User: The target is the 50S ribosomal protein L7ae from Oscillospiraceae, possibly just one domain of it: MNRRLLSLLGIARKAGKLSLGSDAACEAALGGGCPLVLLASDLSPRTARAVSEAAARGKAETAVLRANMDEIGCAIGKRTGVLAVNDIGFAKKLLALNAED

The starting binder is a nanobody: QVQLQESGGGLVQAGGSLRLSCAASGGNIRTYAMGWFRQAPGKEREFVAASLKSVGVTYYADSVRGRFTISRDNAKNTVYLEMNSLKPEDTAVYYCAASEIFSPGKDMRENADFWGQGTQVTVSS

Folding the sequences together gives this model.
Amino acid sequence: MNRRLLSLLGIARKAGKLSLGSDAACEAALGGGCPLVLLASDLSPRTARAVSEAAARGKAETAVLRANMDEIGCAIGKRTGVLAVNDIGFAKKLLALNAED
Amino acid sequence: QVQLQESGGGLVQAGGSLRLSCAASGGNIRTYAMGWFRQAPGKEREFVAASLKSVGVTYYADSVRGRFTISRDNAKNTVYLEMNSLKPEDTAVYYCAASEIFSPGKDMRENADFWGQGTQVTVSS
């Protein structure tokens, strides 16, 4: 478990830079202000494909987070499988931390 | 159906350079995370580099960081791997991969949607 990744996710939530859940994340991606959609590691393949297709239409990156829904829930206070990141700075930092082991 | 074709491999002396190309057809690379992997004889295919489609982030394996550069030319629908300061341990078949959903590192190997056929790079001492 990458504590720095999860801590940054919590900071992004507190900063108002996350949209949570499949519907809100797809809406954010299609609205044009969302560089990145993150998927929980245990998200169903069907939901992952559906979200990825919406994100691609909004030209958002889609990436699998090295955290499951329970870990996300602990970090941000709401269990979810899908997160939109609505800030390029947070998006780049989250992607960098997500690539660390 | 995306098809990926690598080229640019060959024989090079240690310390030398090569540039690999991965031409895509049947789809547009701007909709995929693009990656390079390599496989030496008797070893598993290992991650080398990845370029995300929109965020402008690139990733490198520790063994190649500072020596290799991944880049894209969306107009040519082609991804490149510039390899400098080559070492004998870089000898491998290099594969291009495309994925709609990015997974970091070795996980991209398991989750990539399309693979090329590979190009051989041989680095002599």

Where do they meet?

Reply: With each chain numbered sequentially, the binder's CDR2 lies against target Pro35, Glu61, Lys92 and Leu95. Its CDR3 follows the target strand from Thr62 to Val64 and reaches the helix bearing Ala48 and Ser52. All structures and outcomes here are computed predictions, with nothing measured in a lab.

User: Binder Glu100, in CDR3, only grazes target Ser52, Glu53, Ala56 and Thr62. What does aspartate in its place do?

Reply: Predicted affinity decreases sharply, and the model finds no reliable pose. The shorter side chain may hold its negative charge awkwardly near target Glu53. The starting design remains the incumbent, the best so far.

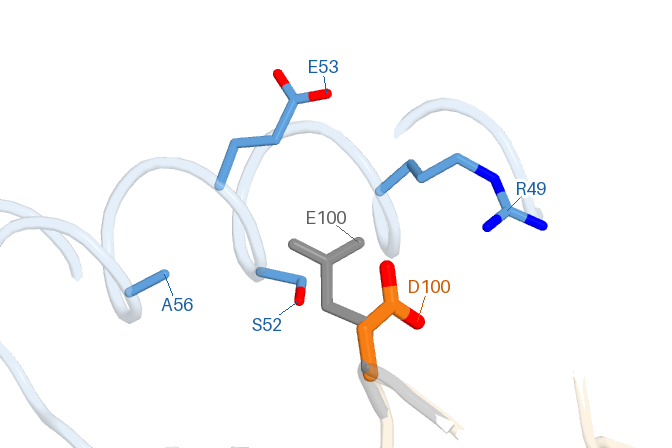
Aspartate in place of Glu100 near target Arg49, Ser52, Glu53 and Ala56, with the old side chain gray, the new one orange and target residues blue. These views use one predicted model apiece and draw its polar contacts as dashes; the description keeps to bonds found in a majority of the models.

User: And leucine in place of that same loosely touching Glu100?

Reply: The modelled interface improves, making this the new incumbent. Leu100 rests against target Arg49, Ser52 and Glu53. It probably supplies a nonpolar surface that fits the helix while removing a charge that could repel Glu53.

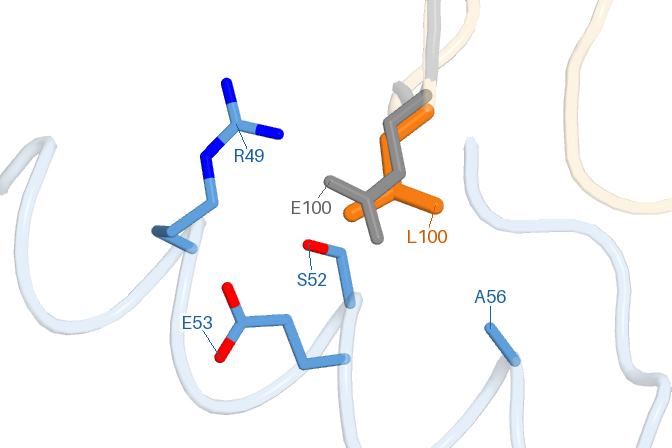
Leucine in place of Glu100, beside target Arg49, Ser52, Glu53 and Ala56.

User: Binder Asp107, in CDR3, forms a salt bridge with target Arg66. What about asparagine there?

Reply: Predicted affinity decreases, so aspartate stays. Asn107 makes no lasting target contact, and binder Leu100 loses touch with target Ser52 and Glu53. Asparagine has nearly the same shape, which suggests that the charge matters.

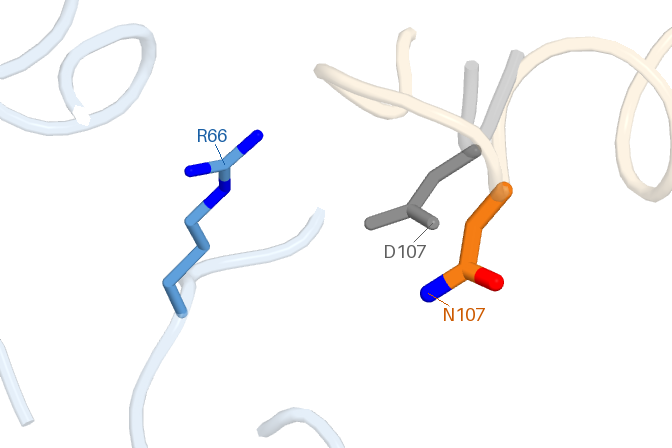
Asparagine in place of Asp107, with target Arg66.

User: In CDR2, binder Leu52 leans on target Glu61 and Leu95. How does glutamate in its place fare?

Reply: The modelled interface deteriorates badly, and the change is dropped. No trustworthy pose emerges. Plausibly, an acid suits neither the negative Glu61 nor the greasy Leu95.

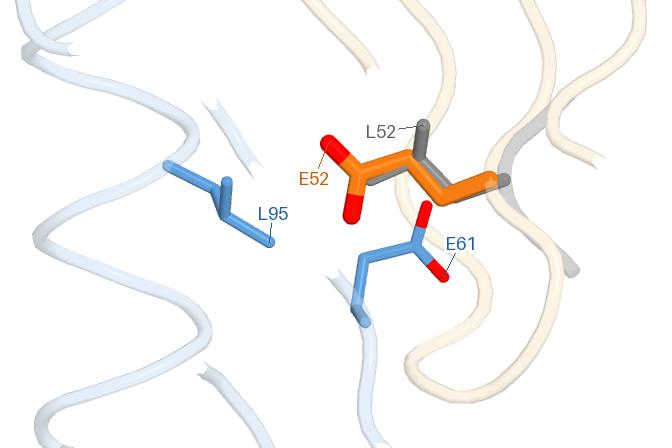
Glutamate in place of Leu52, with target Glu61 and Leu95.

User: Binder Leu100 lies along target Arg49, Ser52 and Glu53. What happens with tryptophan in its place?

Reply: There is a large decrease in predicted affinity, so leucine stays. Trp100 touches target Ala56 instead of those three residues. The double ring is probably too bulky to settle where leucine does.

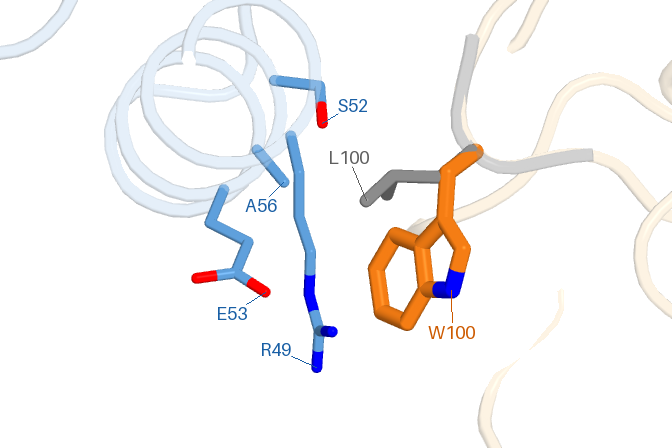
Tryptophan in place of Leu100, near target Arg49, Ser52, Glu53 and Ala56.

User: In the incumbent, CDR2's Val55 nestles against target Pro35, Ile88 and Leu95. What about glutamate in its place?

Reply: The modelled interface deteriorates severely, and valine is kept. The binder adopts a different pose, in which Glu55 has no stable target contact. Burying a charge in that hydrophobic patch is likely too costly.

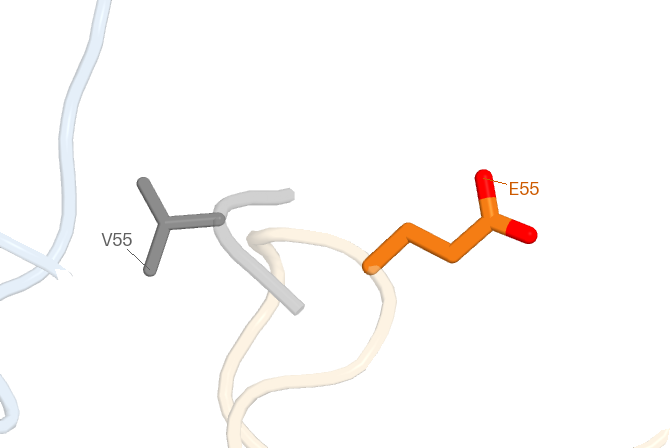
Glutamate in place of Val55, with the old binder laid onto the new pose and no target residue close enough to draw.

User: Suppose valine goes in place of binder Leu52, which touches target Glu61 and Leu95.

Reply: Predicted affinity decreases steeply, leaving the incumbent as it is. The model cannot place this variant with confidence. Hydrophobicity alone seems insufficient, perhaps because valine is shorter and branches closer to the backbone.

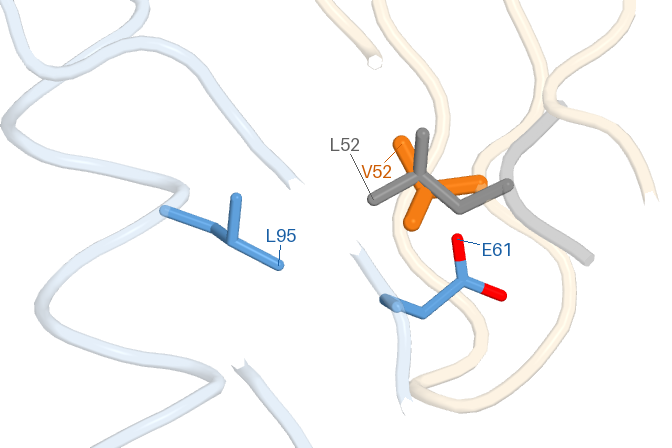
Valine in place of Leu52, with target Glu61 and Leu95.

User: And glutamine in place of Leu52, against those same two target residues?

Reply: This round also brings a large deterioration in the modelled interface, with no dependable pose, and leucine stays. Glutamine is neutral, so charge cannot be the whole story here. A polar tip may be a poor partner for target Leu95.

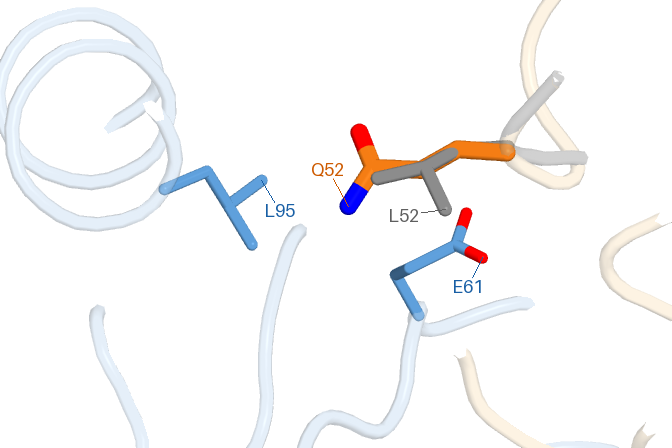
Glutamine in place of Leu52, laid onto the earlier design's pose, with target Glu61 and Leu95.

User: Binder Asp113, in CDR3, makes a salt bridge to target Arg49. What does alanine in its place do?

Reply: Predicted affinity decreases greatly, so the change is discarded. Ala113 holds no target contact, and binder Leu100 comes away from target Ser52 and Glu53. The salt bridge may help hold CDR3 against the helix.

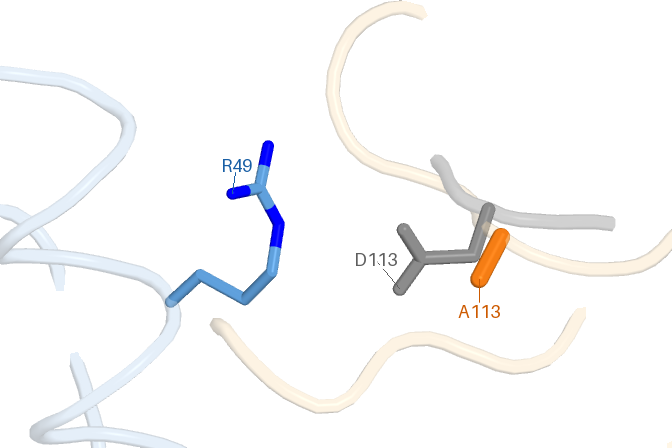
Alanine in place of Asp113, with target Arg49.

User: What about phenylalanine in place of binder Leu52, next to target Glu61 and Leu95?

Reply: The modelled interface deteriorates markedly, and the incumbent stands. Again the pose is too uncertain to read. The ring is nonpolar, but may be too wide and rigid for the space.

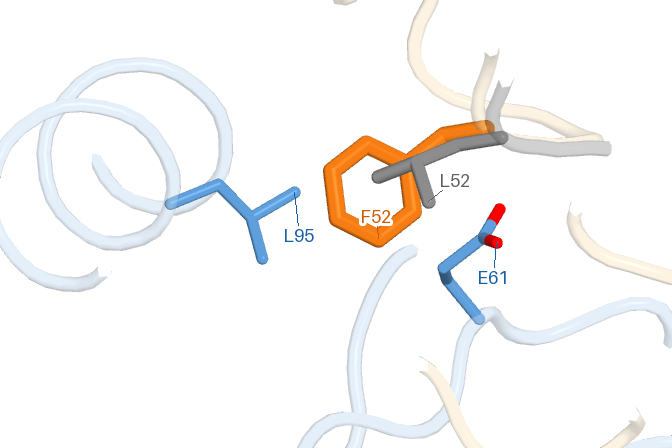
Phenylalanine in place of Leu52, with target Glu61 and Leu95.

User: CDR3's Phe102 forms backbone-to-backbone hydrogen bonds with target Thr62 and Val64, and rests on Ala63. How does tyrosine in its place compare?

Reply: Predicted affinity is essentially unchanged, and phenylalanine is retained. Tyr102 keeps all those contacts, though binder Pro104 loses target Ala99. The extra hydroxyl probably matters little because the hydrogen bonds come from the main chain.

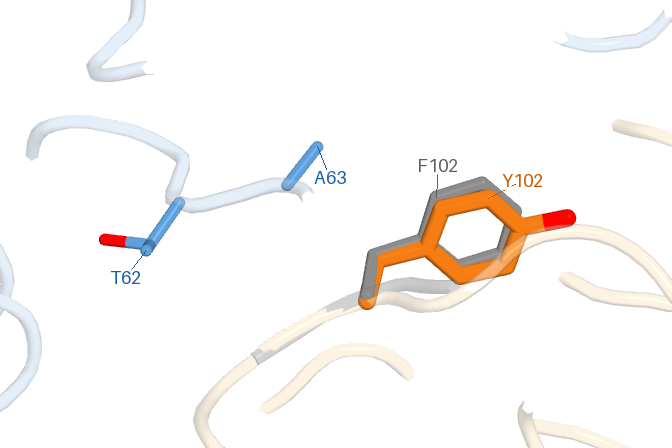
Tyrosine in place of Phe102, with target Thr62 and Ala63.

User: Next door, binder Ile101 sits among target Leu39, Ala48, Ser52 and Thr62. What if valine takes its place?

Reply: Predicted affinity decreases heavily, so isoleucine stays. Val101 touches target Leu39, Thr62 and Ala63, but no longer reaches Ala48 or Ser52. With one carbon fewer, it apparently leaves the helix side of this pocket unfilled.

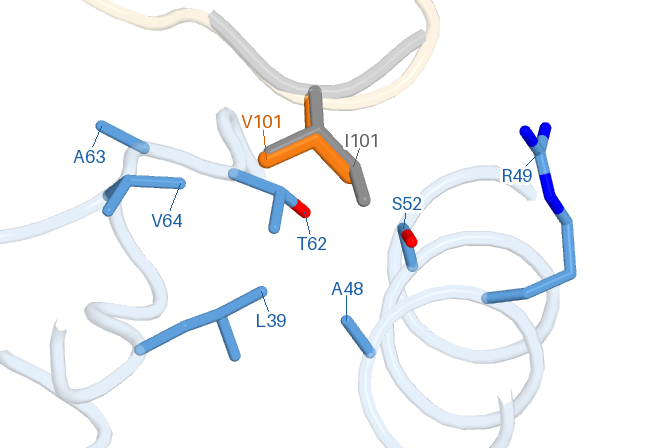
Valine in place of Ile101, among target Leu39, Ala48, Ser52, Thr62 and Ala63.

User: CDR2's Lys53 lies against target Glu61 and hydrogen-bonds to it through the backbone. What about tryptophan in place of Lys53?

Reply: Predicted affinity increases, and this variant, which also carries Leu100, becomes the incumbent. Trp53 spreads over target Lys59, Ala60 and Glu61, keeping the backbone bond and adding another hydrogen bond to Glu61.

Nearby, binder Ser54 trades a hydrogen bond to Glu61 for packing against it, Val55 gains a backbone bond to Glu61, and Val57 meets target Lys92. The broad ring likely covers more surface and helps seat the whole loop.

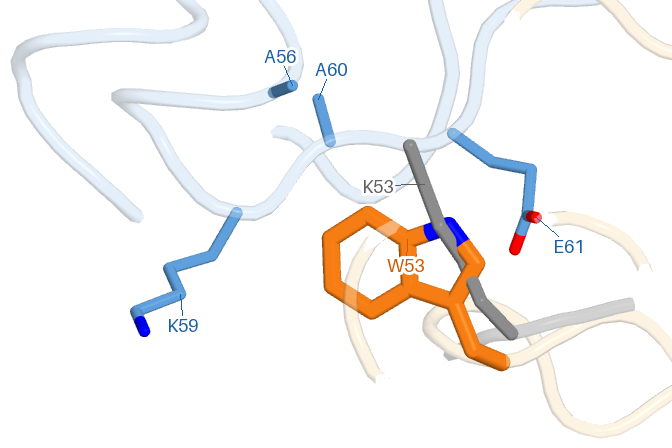
Tryptophan in place of Lys53, with target Ala56, Lys59, Ala60 and Glu61.

User: On this incumbent, how does threonine fare in place of binder Asp113, the salt-bridge partner of target Arg49?

Reply: The modelled interface deteriorates sharply, and aspartate is kept. Thr113 finds no persistent partner. Binder Pro104 gains a backbone hydrogen bond to target Arg66, but Trp53 loses target Ala60 and Leu100 loses target Ser52. Like alanine, threonine lacks the negative charge that Arg49 seems to need.

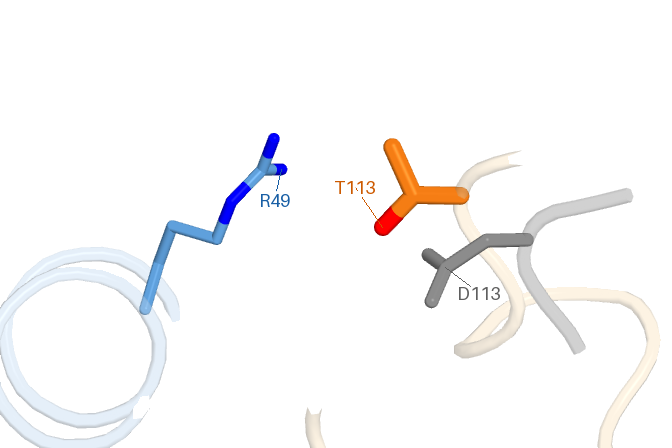
Threonine in place of Asp113, with target Arg49.

User: Binder Leu52 still touches target Glu61 and Leu95. What does arginine in its place do?

Reply: Predicted affinity decreases drastically, so leucine remains. No credible pose appears, although arginine could in principle pair with Glu61. Taken together, the variants suggest a snug site suited to leucine's shape and nonpolar character.

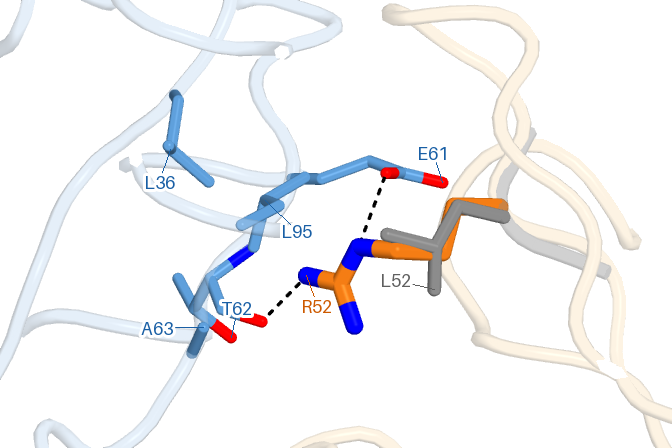
Arginine in place of Leu52, near target Leu36, Glu61, Thr62, Ala63 and Leu95.

User: In CDR1, binder Ala33 just brushes target Glu61. What about leucine in its place?

Reply: A large deterioration of the modelled interface follows, and alanine stays. Leu33 makes no consistent target contact, while binder Trp53 loses target Lys59, Ala60 and its added hydrogen bond to Glu61. The larger side chain may crowd CDR2 out of position.

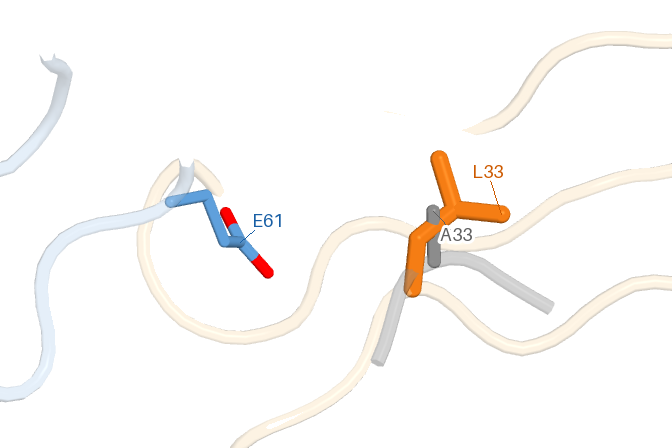
Leucine in place of Ala33, with target Glu61.

User: And glycine in place of binder Asp107, which pairs with target Arg66?

Reply: Predicted affinity decreases, and the incumbent holds. Gly107 keeps no target contact, and binder Leu100 slips off target Ser52. As with asparagine, the lost salt bridge is the likely cause.

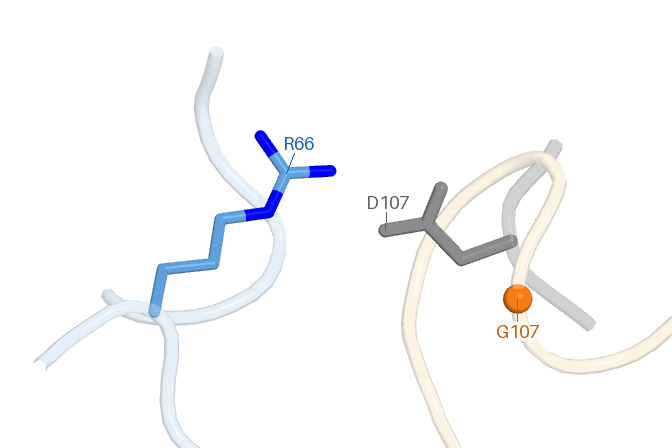
Glycine in place of Asp107, with target Arg66.

User: Which design is best overall?

Reply: The one with leucine in place of Glu100 and tryptophan in place of Lys53. Its modelled interface is confident and greatly improved over the start: QVQLQESGGGLVQAGGSLRLSCAASGGNIRTYAMGWFRQAPGKEREFVAASLWSVGVTYYADSVRGRFTISRDNAKNTVYLEMNSLKPEDTAVYYCAASLIFSPGKDMRENADFWGQGTQVTVSS

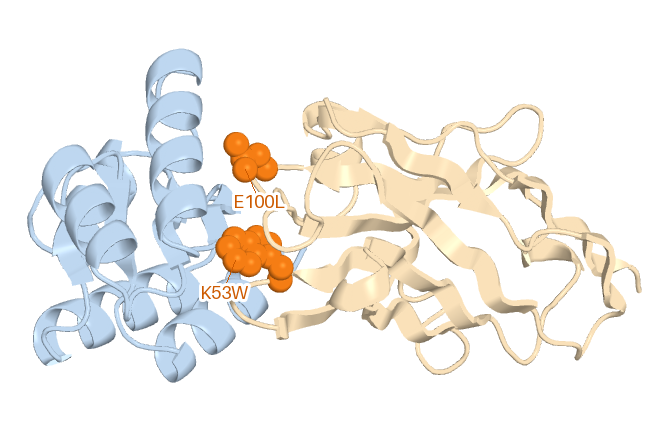
The whole final complex, with the target pale blue, the binder pale orange and the side chains that differ from the start as orange spheres.

User: So what does this target want from a binder?

Reply: In CDR2, the predictions favor leucine at 52 against target Glu61 and Leu95, a broad aromatic at 53 over target Lys59 to Glu61, and nonpolar valine at 55 in the patch around target Pro35, Ile88 and Leu95.

In CDR3, they favor leucine at 100 along the target helix and isoleucine at 101 to fill the pocket by target Leu39 and Ala48. Either phenylalanine or tyrosine serves at 102, whose backbone pairs with the target strand. Aspartates at 107 and 113 meet target Arg66 and Arg49, with 113 the more sensitive.

On the binder, the predictions argue against acids at 55 or 100, extra bulk at 33 or 100, a shorter side chain at 101, neutralizing either aspartate, and every replacement tried for Leu52.